# Side-chain edits to an antibody Fv against a DUF3240 domain-containing protein

A helical surface that mixes opposite charges with nonpolar groups poses an awkward chemical problem: a binder must cover the nonpolar parts without stranding the charges away from water. The site studied here, on a DUF3240 domain-containing protein from Pseudomonadota, placed lysine, arginine, aspartate and glutamate among alanine, valine, leucine and phenylalanine. All structures and binding effects described below were computed, and none was measured.

Target sequence: MADFCLTLICPPTVEEKLLDVLLANAGSEVFTSTPTHSHGSGQQRLSATEQVMGRSRAMQVSVLLTTEELEQLRALLQRDFAGTGVRYWATPLALDGEFA

Starting Fv: VH: DVQLQESGPSLVKPSQTLSLTCSVTGDVDPREMRSWIRKFPGNRLEYMGFVQENGSAFYNPSLKSRISITRDTSKNQYYLDLNSVTTEDTATYYCANSGLDYWGQGTLVTVSA VL: DIVLTQSPATLSVTPGNSVSLSCRASQSVSEFLHWYQQKSHESPRLLIKYADQLQSGIPSRFSGSGSGTDFTLSINSVETEDFGMYFCQQDLKLPLTFGGGTKLEIK

Here is the predicted structure of the unmutated complex.
């Protein structure tokens, strides 16, 4: 019974720490992660090669959360990932389910 | 450079509500969440909870039915209310920023008849 | 709740000697383990974040190591100003929890 989909875009260097926090605090939920590339103002963490190419490797992580889980995770993520360039947004869900 | 200062009564009677204020000055970040922590006699520290910039709060389950943490953004003040106190709530109370790297000076609250 | 067990409870040391303080977690906290010093009549002071990241203004004689469940704070050549309480703290999971502390005292 999730209320939100939390989506984060992170550099690969912090992905493991991000997943550790998610697993510890919402480990019963299914997480998805997708390799991607980020463009624009998030380039402050680029390698020398990536700076020349104007893009960076990134991971998109998505997880379904209740409102309570989302607010608790936001607080932990704010503490640990401030200044890392991780972007996030939460999308409210009209419904969610599993075909079991 | 941020400074946190706890204030409130130093003596509270059992069954009353303990109410404390954290005043924040300096380079205040309005998106920063604030935490309350207490230290019991005997040096045990307990994380009490936090309030976020949007007013959402987390409370330690050990305190959930008794605790309220709120904020007044216009005053850069954060409030701790702890209901129905007993002598076991005697402690030094601290407020801190989200990283727990800036703490107030602490205020001793004694719960005694 | 994640329980952090610190040992020893009290550690007596002659200034100039080196010491190690232990913190053990009841379950993995990954690298989300932090160390604080608290001297008498002072607020806690953050020494080390994320097991091994020394904070600005903290003397280099302090260092940290470990991950998962076993963590160590080391003080090389203890100075008289280092006596006081030391606490570990985890923030992987809510509620945040602290260890019971190690008192570092003069021998």
């Amino acid at each position: 019974m999730a209320d939100f989909c939390l989506t984060l875009i992170c550099p690969p260097t912090v992905e493991e720490k991000l997943l550790d926090v998610l697993l510890a605090n919402a480990g019963s939920e299914v997480f998805t992660s997708t390799p991607t590339h980020s463009h624009g103002s998030g380039q402050q963490r680029l390698s020398a090669t990536e700076q020349v190419m104007g893009r960076s490797r990134a991971m998109q992580v998505s997880v379904l959360l209740t409102t309570e889980e989302l607010e608790q995770l936001r607080a932990l993520l704010q503490r640990d990932f401030a200044g890392t360039g991780v972007r996030y947004w939460a999308t409210p869900l009209a419904l969610d389910g599993e075909f079991a | 450079d941020v400074q946190l200062q706890e204030s409130g009564p130093s003596l509270v009677k059992p069954s009353q509500t303990l109410s404390l204020t954290c005043s924040v000055t300096g380079d205040v970040d309005p998106r920063e969440m604030r935490s309350w922590i207490r230290k019991f006699p005997g040096n045990r520290l307990e994380y009490m909870g936090f309030v976020q910039e949007n007013g959402s709060a987390f409370y330690n389950p050990s305190l959930k039915s008794r605790i309220s943490i709120t904020r007044d953004t216009s005053k850069n003040q954060y409030y701790l209310d702890l209901n129905s106190v007993t002598t076991e709530d005697t402690a030094t109370y601290y407020c801190a920023n989200s990283g727990l790297d800036y703490w107030g000076q602490g205020t001793l609250v004694t719960v005694s008849a | 709740d994640i329980v952090l067990t610190q040992s020893p409870a009290t550690l007596s040391v002659t200034p100039g000697n080196s010491v190690s303080l232990s913190c053990r977690a009841s379950q993995s906290v990954s690298e989300f383990l932090h160390w604080y010093q608290q001297k008498s009549h002072e607020s806690p002071r953050l020494l080390i974040k994320y097991a091994d990241q020394l904070q600005s203004g903290i003397p280099s004689r302090f260092s940290g190591s470990g991950s998962g469940t076993d963590f160590t704070l080391s003080i090389n050549s203890v100075e008289t100003e280092d006596f006081g309480m030391y606490f570990c703290q985890q923030d992987l999971k809510l509620p945040l929890t602290f260890g019971g502390g190690t008192k570092l005292e003069i021998k």

Residues were numbered sequentially along each chain, without an antibody numbering scheme. Each variant was made from, and compared with, the best design so far, called the parent.

In the starting model, the heavy chain met target E71, Q72, R74, A75 and R79. The light chain covered target K17, D20, V21, A24 and N25 and reached across to Q72, L76, R79 and D80.

## Heavy-chain N54 to S and S56 to N

The heavy-chain edits N to S at position 54 and S to N at position 56 were strongly disfavored by the calculation. In the parent, these CDR-H2 residues bordered target E71, with S56 resting against it and N54 grazing it and R74. The variant could not be placed reliably, so neither edit could be singled out.

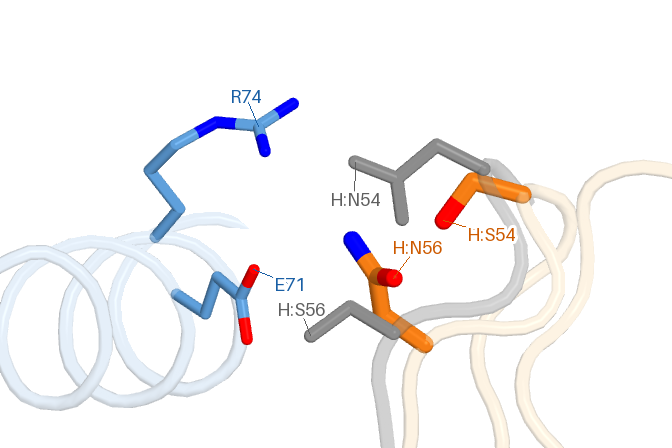
Heavy-chain N54 to S and S56 to N near target E71 and R74, with old side chains gray, new ones orange and target residues blue. These views use one predicted model apiece and draw its polar contacts as dashes; the text counts only contacts that most of the models share.

## Light-chain K93 to S

Light-chain K to S at position 93 was expected to reduce affinity sharply. This CDR-L3 lysine had only brushed target A24 and N25, yet its replacement left the binding mode uncertain. Such faint contacts did not explain the loss.

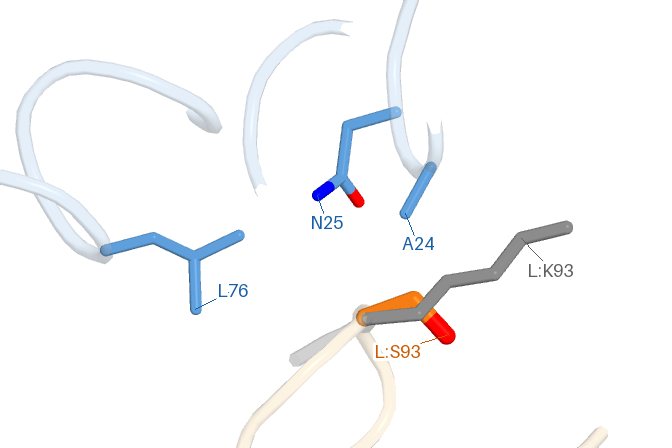
Light-chain K93 to S, laid onto the parent's pose, near target A24, N25 and L76.

## Heavy-chain R31 to G and light-chain Q53 to E

Heavy-chain R to G at position 31, with light-chain Q to E at position 53, was predicted to be very harmful. No dependable complex emerged, although neither original residue, in CDR-H1 and CDR-L2 respectively, had steadily touched the target. Both edits made the Fv more negative, but the contacts offered no explanation.

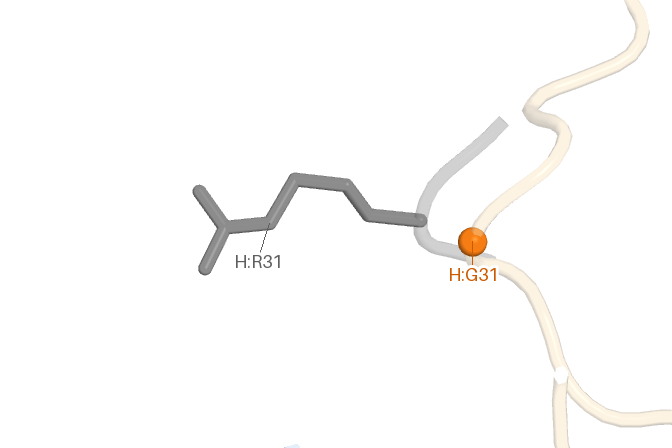
Heavy-chain R31 to G, with no target residue close enough to draw.

## Light-chain D91 to F

The calculation heavily disfavored light-chain D to F at position 91. This CDR-L3 aspartate had formed a salt bridge with target R79 while lying near the like charge of target D80. The phenylalanine variant had no trustworthy pose, perhaps because a bulky nonpolar ring suited that charged spot poorly.

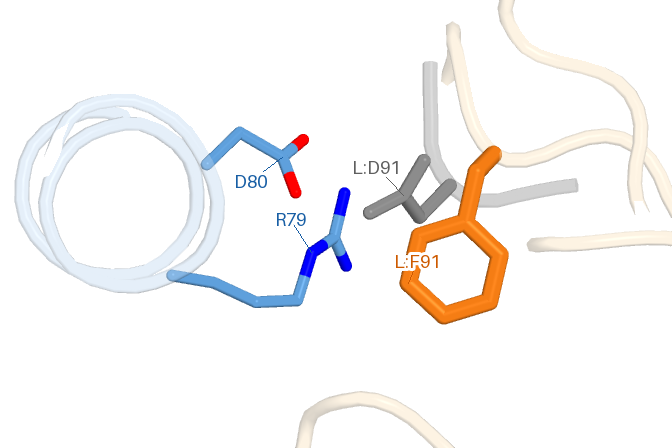
Light-chain D91 to F beside target R79 and D80.

## Light-chain K49 to D, Y50 to D and L94 to T

Three light-chain edits, K to D at position 49, Y to D at position 50 and L to T at position 94, were together expected to reduce affinity. Framework K49 had skimmed target R79, Y50 in CDR-L2 had hydrogen-bonded to target D80, and L94 in CDR-L3 had packed against target Q72 and L76. The new arrangement was unresolved, but added acid near D80 and lost nonpolar bulk were both plausible costs.

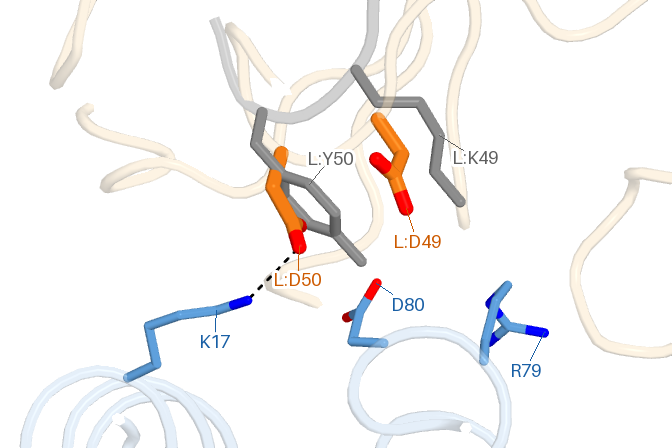
Light-chain K49 to D and Y50 to D near target K17, R79 and D80.

## Light-chain K93 to N and L94 to F

A large drop in affinity was predicted for light-chain K to N at position 93 with L to F at position 94. No convincing pose was found. The ring may have fitted target Q72 and L76 less well than leucine, although replacing K93 alone, with serine, had already been costly.

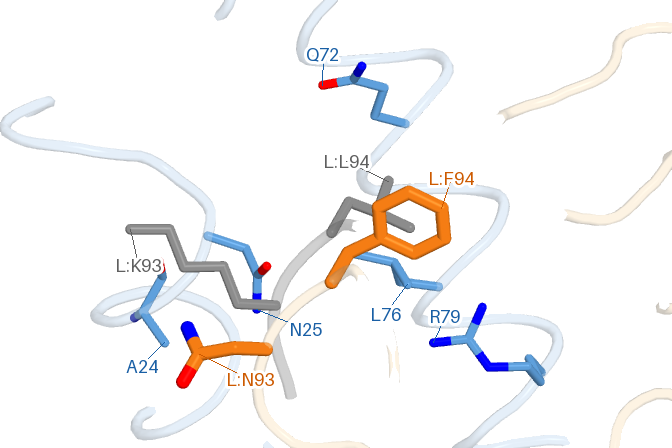
Light-chain K93 to N and L94 to F among target A24, N25, Q72, L76 and R79.

## Heavy-chain F50 to L, N54 to S and S56 to L

Heavy-chain F to L at position 50, N to S at position 54 and S to L at position 56 were strongly disfavored by the calculation. The edits removed a CDR-H2 ring from target A75 and put a nonpolar group where serine had met target E71. Either might have mattered, as might the recurring N54 edit, but the complex was too uncertain to tell.

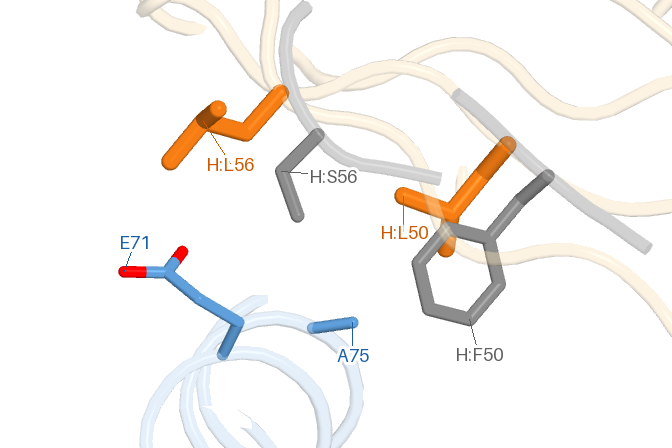
Heavy-chain F50 to L and S56 to L near target E71 and A75.

## Heavy-chain S56 to G and light-chain F32 to Y and L92 to G

Combining heavy-chain S to G at position 56 with light-chain F to Y at position 32 and L to G at position 92 was predicted to be severely harmful. Light-chain F32 in CDR-L1 had lain against target K17, V21 and D80, and L92 in CDR-L3 against V21 and A24. Glycines would strip away that leucine's packing and the serine's contact with target E71, a possible reason why no clear pose remained.

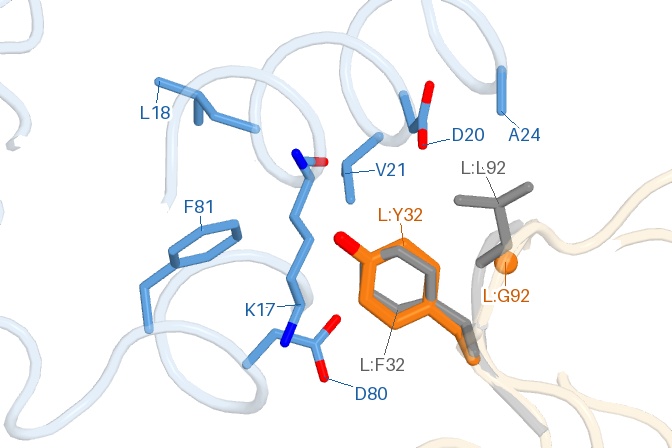
Light-chain F32 to Y and L92 to G, laid onto the parent's pose, near target K17, D20, V21, A24 and D80.

## Light-chain D91 to S

Light-chain D to S at position 91 was expected to enhance affinity greatly, and this variant became the parent. The salt bridge to target R79 gave way to a hydrogen bond from the serine's backbone, and the like-charge pairing with target D80 disappeared. Light-chain L94 also gained a backbone hydrogen bond to target N25, while heavy-chain Q52 lost its bond to R74. Relieving the repulsion apparently outweighed losing the bridge, provided that the replacement, unlike phenylalanine, was small and polar.

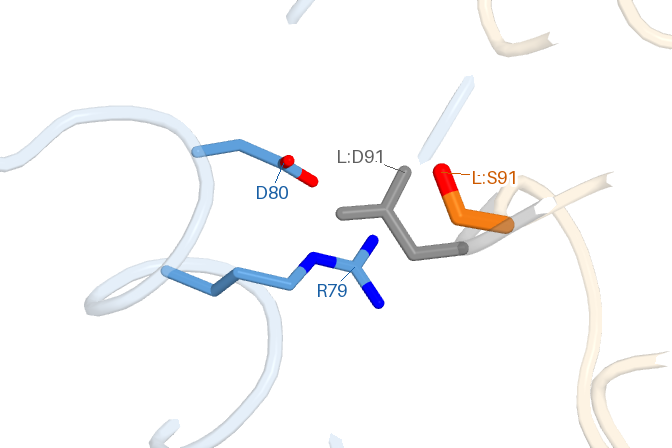
Light-chain D91 to S beside target R79 and D80.

## Heavy-chain F50 to Q and N54 to L, and light-chain L92 to S

The calculation strongly disfavored heavy-chain F to Q at position 50 and N to L at position 54 with light-chain L to S at position 92. Heavy-chain N54 now hydrogen-bonded to target E71 in the parent, which a leucine side chain could not do. The other edits put polar groups where nonpolar ones had covered target A75, V21 and A24. Without a reliable model, these likely costs could not be separated.

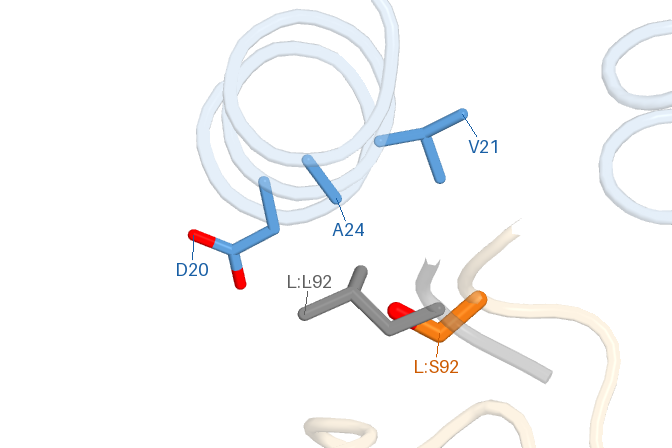
Light-chain L92 to S near target D20, V21 and A24.

## Heavy-chain F58 to L

Heavy-chain F to L at position 58 was predicted to be harmful. Leucine kept the ring's contact with target Q72 and also reached E71, but heavy-chain Q52 and N54 lost hydrogen bonds to E71, and S56 lost its packing there. The phenylalanine may have held CDR-H2 in register with the helix.

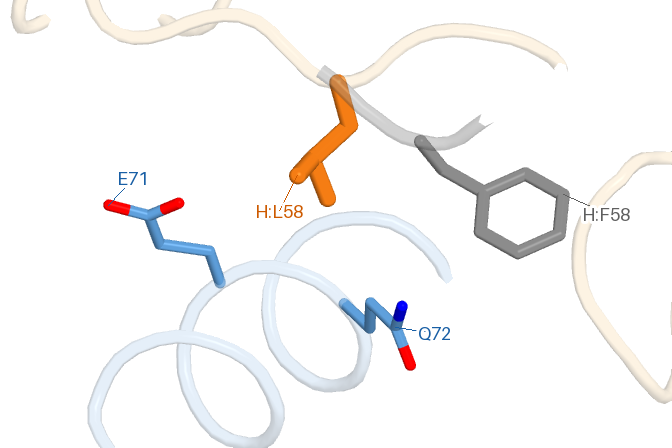
Heavy-chain F58 to L against target E71 and Q72.

## Heavy-chain G99 to T and light-chain Y50 to F and L92 to I

Heavy-chain G to T at position 99, with light-chain Y to F at position 50 and L to I at position 92, was favored by the calculation, and all three were carried forward. In CDR-H3, threonine packed against target R79 and bonded to it through the backbone, where glycine had hardly reached. Light-chain F50 packed against target D80 in place of tyrosine's hydrogen bond, and I92 retained target V21, A24 and N25 while releasing D20. Closer packing may have offset lost hydrogen bonds, including some to target E71, but no edit could be credited alone.

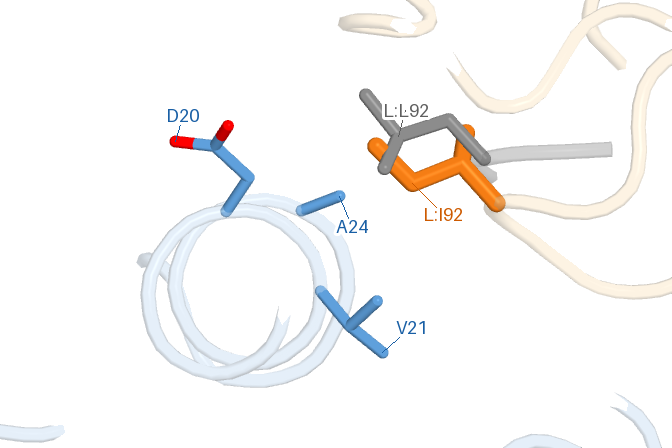
Light-chain L92 to I near target D20, V21 and A24.

## Light-chain S91 to D

Light-chain S to D at position 91 was expected to reduce affinity, and serine stayed. In this parent it had hydrogen-bonded to both target R79 and D80. Aspartate restored the salt bridge along with the like charge beside D80, and heavy-chain T99 lost its backbone bond to R79. This reversal supported the inference that a neutral residue suited the pair better.

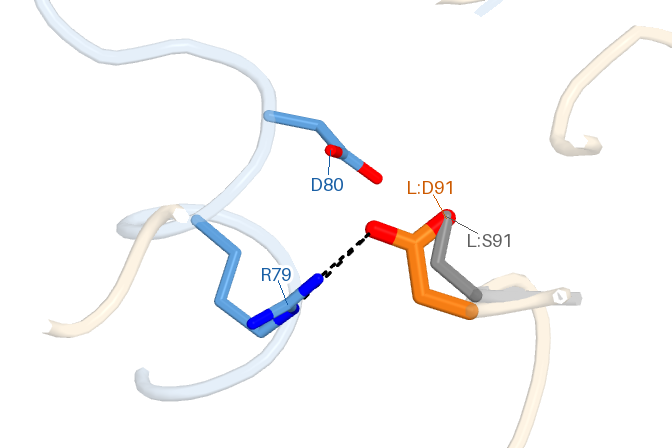
Light-chain S91 to D beside target R79 and D80.

## Heavy-chain M33 to Y and R34 to I

Heavy-chain M to Y at position 33 and R to I at position 34 were predicted to be helpful, giving a new parent. In CDR-H1, tyrosine preserved methionine's packing against target A75 and Q78 and added a hydrogen bond to the A75 backbone. Heavy-chain Q52 and N54 regained bonds to target E71, while heavy-chain T99 and light-chain S91 lost theirs to R79. Neither residue at position 34 steadily touched the target, so tyrosine was the likelier contributor, although it was never tested alone.

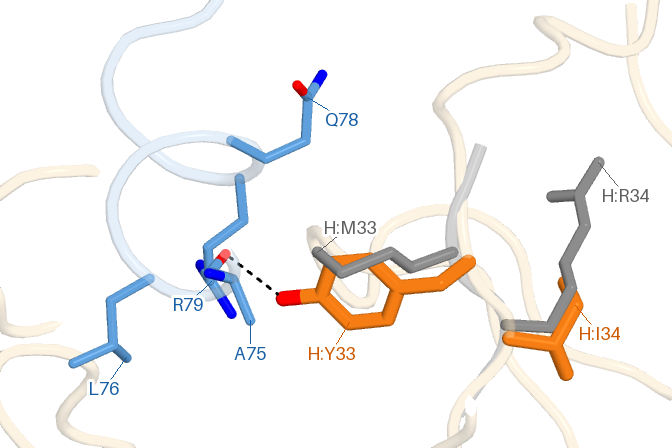
Heavy-chain M33 to Y and R34 to I near target A75, L76, Q78 and R79.

## Heavy-chain R31 to G and T99 to G, and light-chain F50 to Y

The calculation disfavored heavy-chain R to G at position 31 and T to G at position 99 with light-chain F to Y at position 50. Position 31 grazed target Q78 either way. G99 traded packing against target R79 for a backbone hydrogen bond, and Y50 bonded to target D80 but lost K17. Packing again seemed more valuable here than added hydrogen bonds.

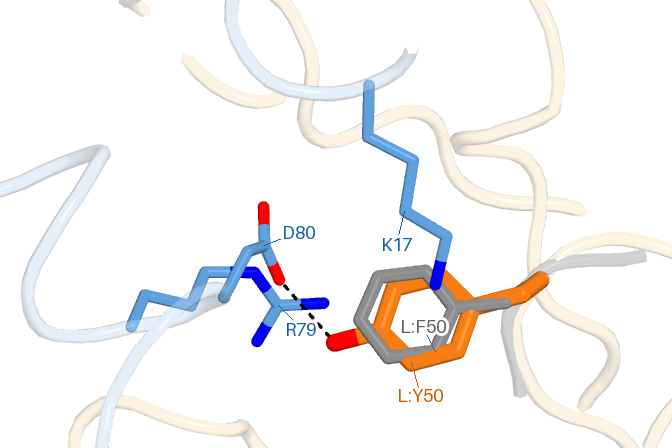
Light-chain F50 to Y near target K17, R79 and D80.

## Light-chain F32 to R, F50 to Y and S91 to R

Light-chain F to R at position 32, F to Y at position 50 and S to R at position 91 were expected to reduce affinity steeply. The variant had no well-defined pose. Although arginines might pair with target D80, they could also crowd and repel target K17 and R79, and one replaced a ring that had covered target V21 and F81.

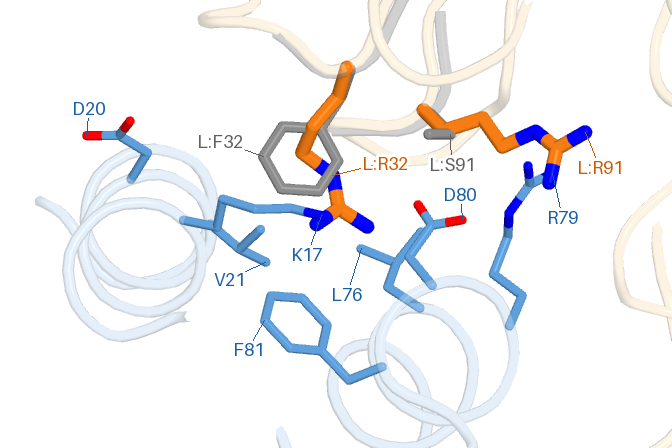
Light-chain F32 to R and S91 to R, laid onto the parent's pose, near target K17, V21, R79, D80 and F81.

## Light-chain F50 to S

Light-chain F to S at position 50 was predicted to be harmful. Phenylalanine had packed against target K17 and D80, whereas serine made no lasting contact, and light-chain E31 also lost its packing against K17. The position appeared to need a side chain large enough to span the gap.

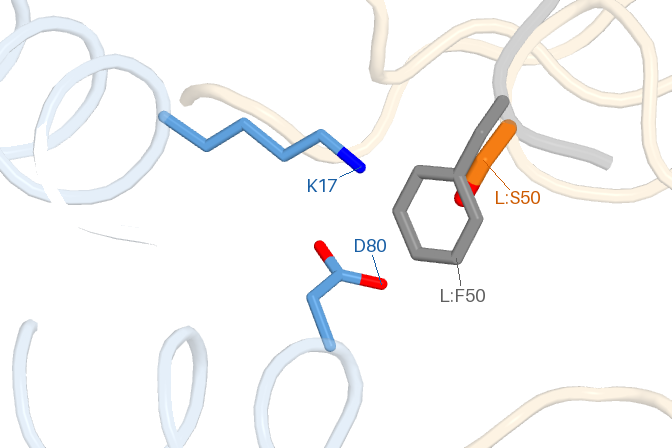
Light-chain F50 to S near target K17 and D80.

## The final design and what the target wanted

The best design carried heavy-chain Y33, I34 and T99 and light-chain F50, S91 and I92. The calculation favored it greatly over the start and modelled its interface with confidence.

Final Fv: VH: DVQLQESGPSLVKPSQTLSLTCSVTGDVDPREYISWIRKFPGNRLEYMGFVQENGSAFYNPSLKSRISITRDTSKNQYYLDLNSVTTEDTATYYCANSTLDYWGQGTLVTVSA VL: DIVLTQSPATLSVTPGNSVSLSCRASQSVSEFLHWYQQKSHESPRLLIKFADQLQSGIPSRFSGSGSGTDFTLSINSVETEDFGMYFCQQSIKLPLTFGGGTKLEIK

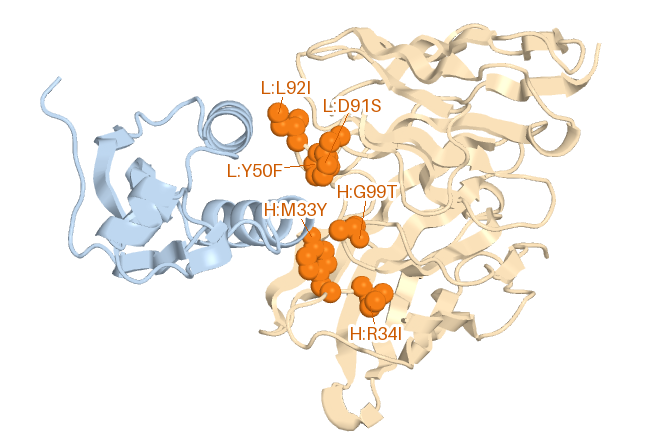
The final complex, with the target pale blue, the binder pale orange and side chains that differ from the start as orange spheres.

The predictions favored a small, neutral, polar residue at light-chain position 91, facing target R79 and D80, and a ring at light-chain position 50, against K17 and D80. Both preferences rested on single edits, as did those for heavy-chain F58 against target Q72 and, without a clear reason, light-chain K93.

Combined edits more tentatively favored nonpolar packing by light-chain F32 and I92 over target V21, light-chain L94 over L76, and heavy-chain F50 and Y33 over A75, with heavy-chain T99 against R79. Polar residues completed the modelled interface: heavy-chain Q52 and N54 bonded to target E71 and light-chain S30 to D20, while heavy-chain E53 and light-chain E31 formed salt bridges with target R74 and K17.

The predictions argued against charge or bulk at light-chain position 91, against shrinking the packing side chains, and against trading them for hydrogen bonds. Above all, they favored treating target R79 and D80 as a pair, since an acid that attracted one had to sit beside the other.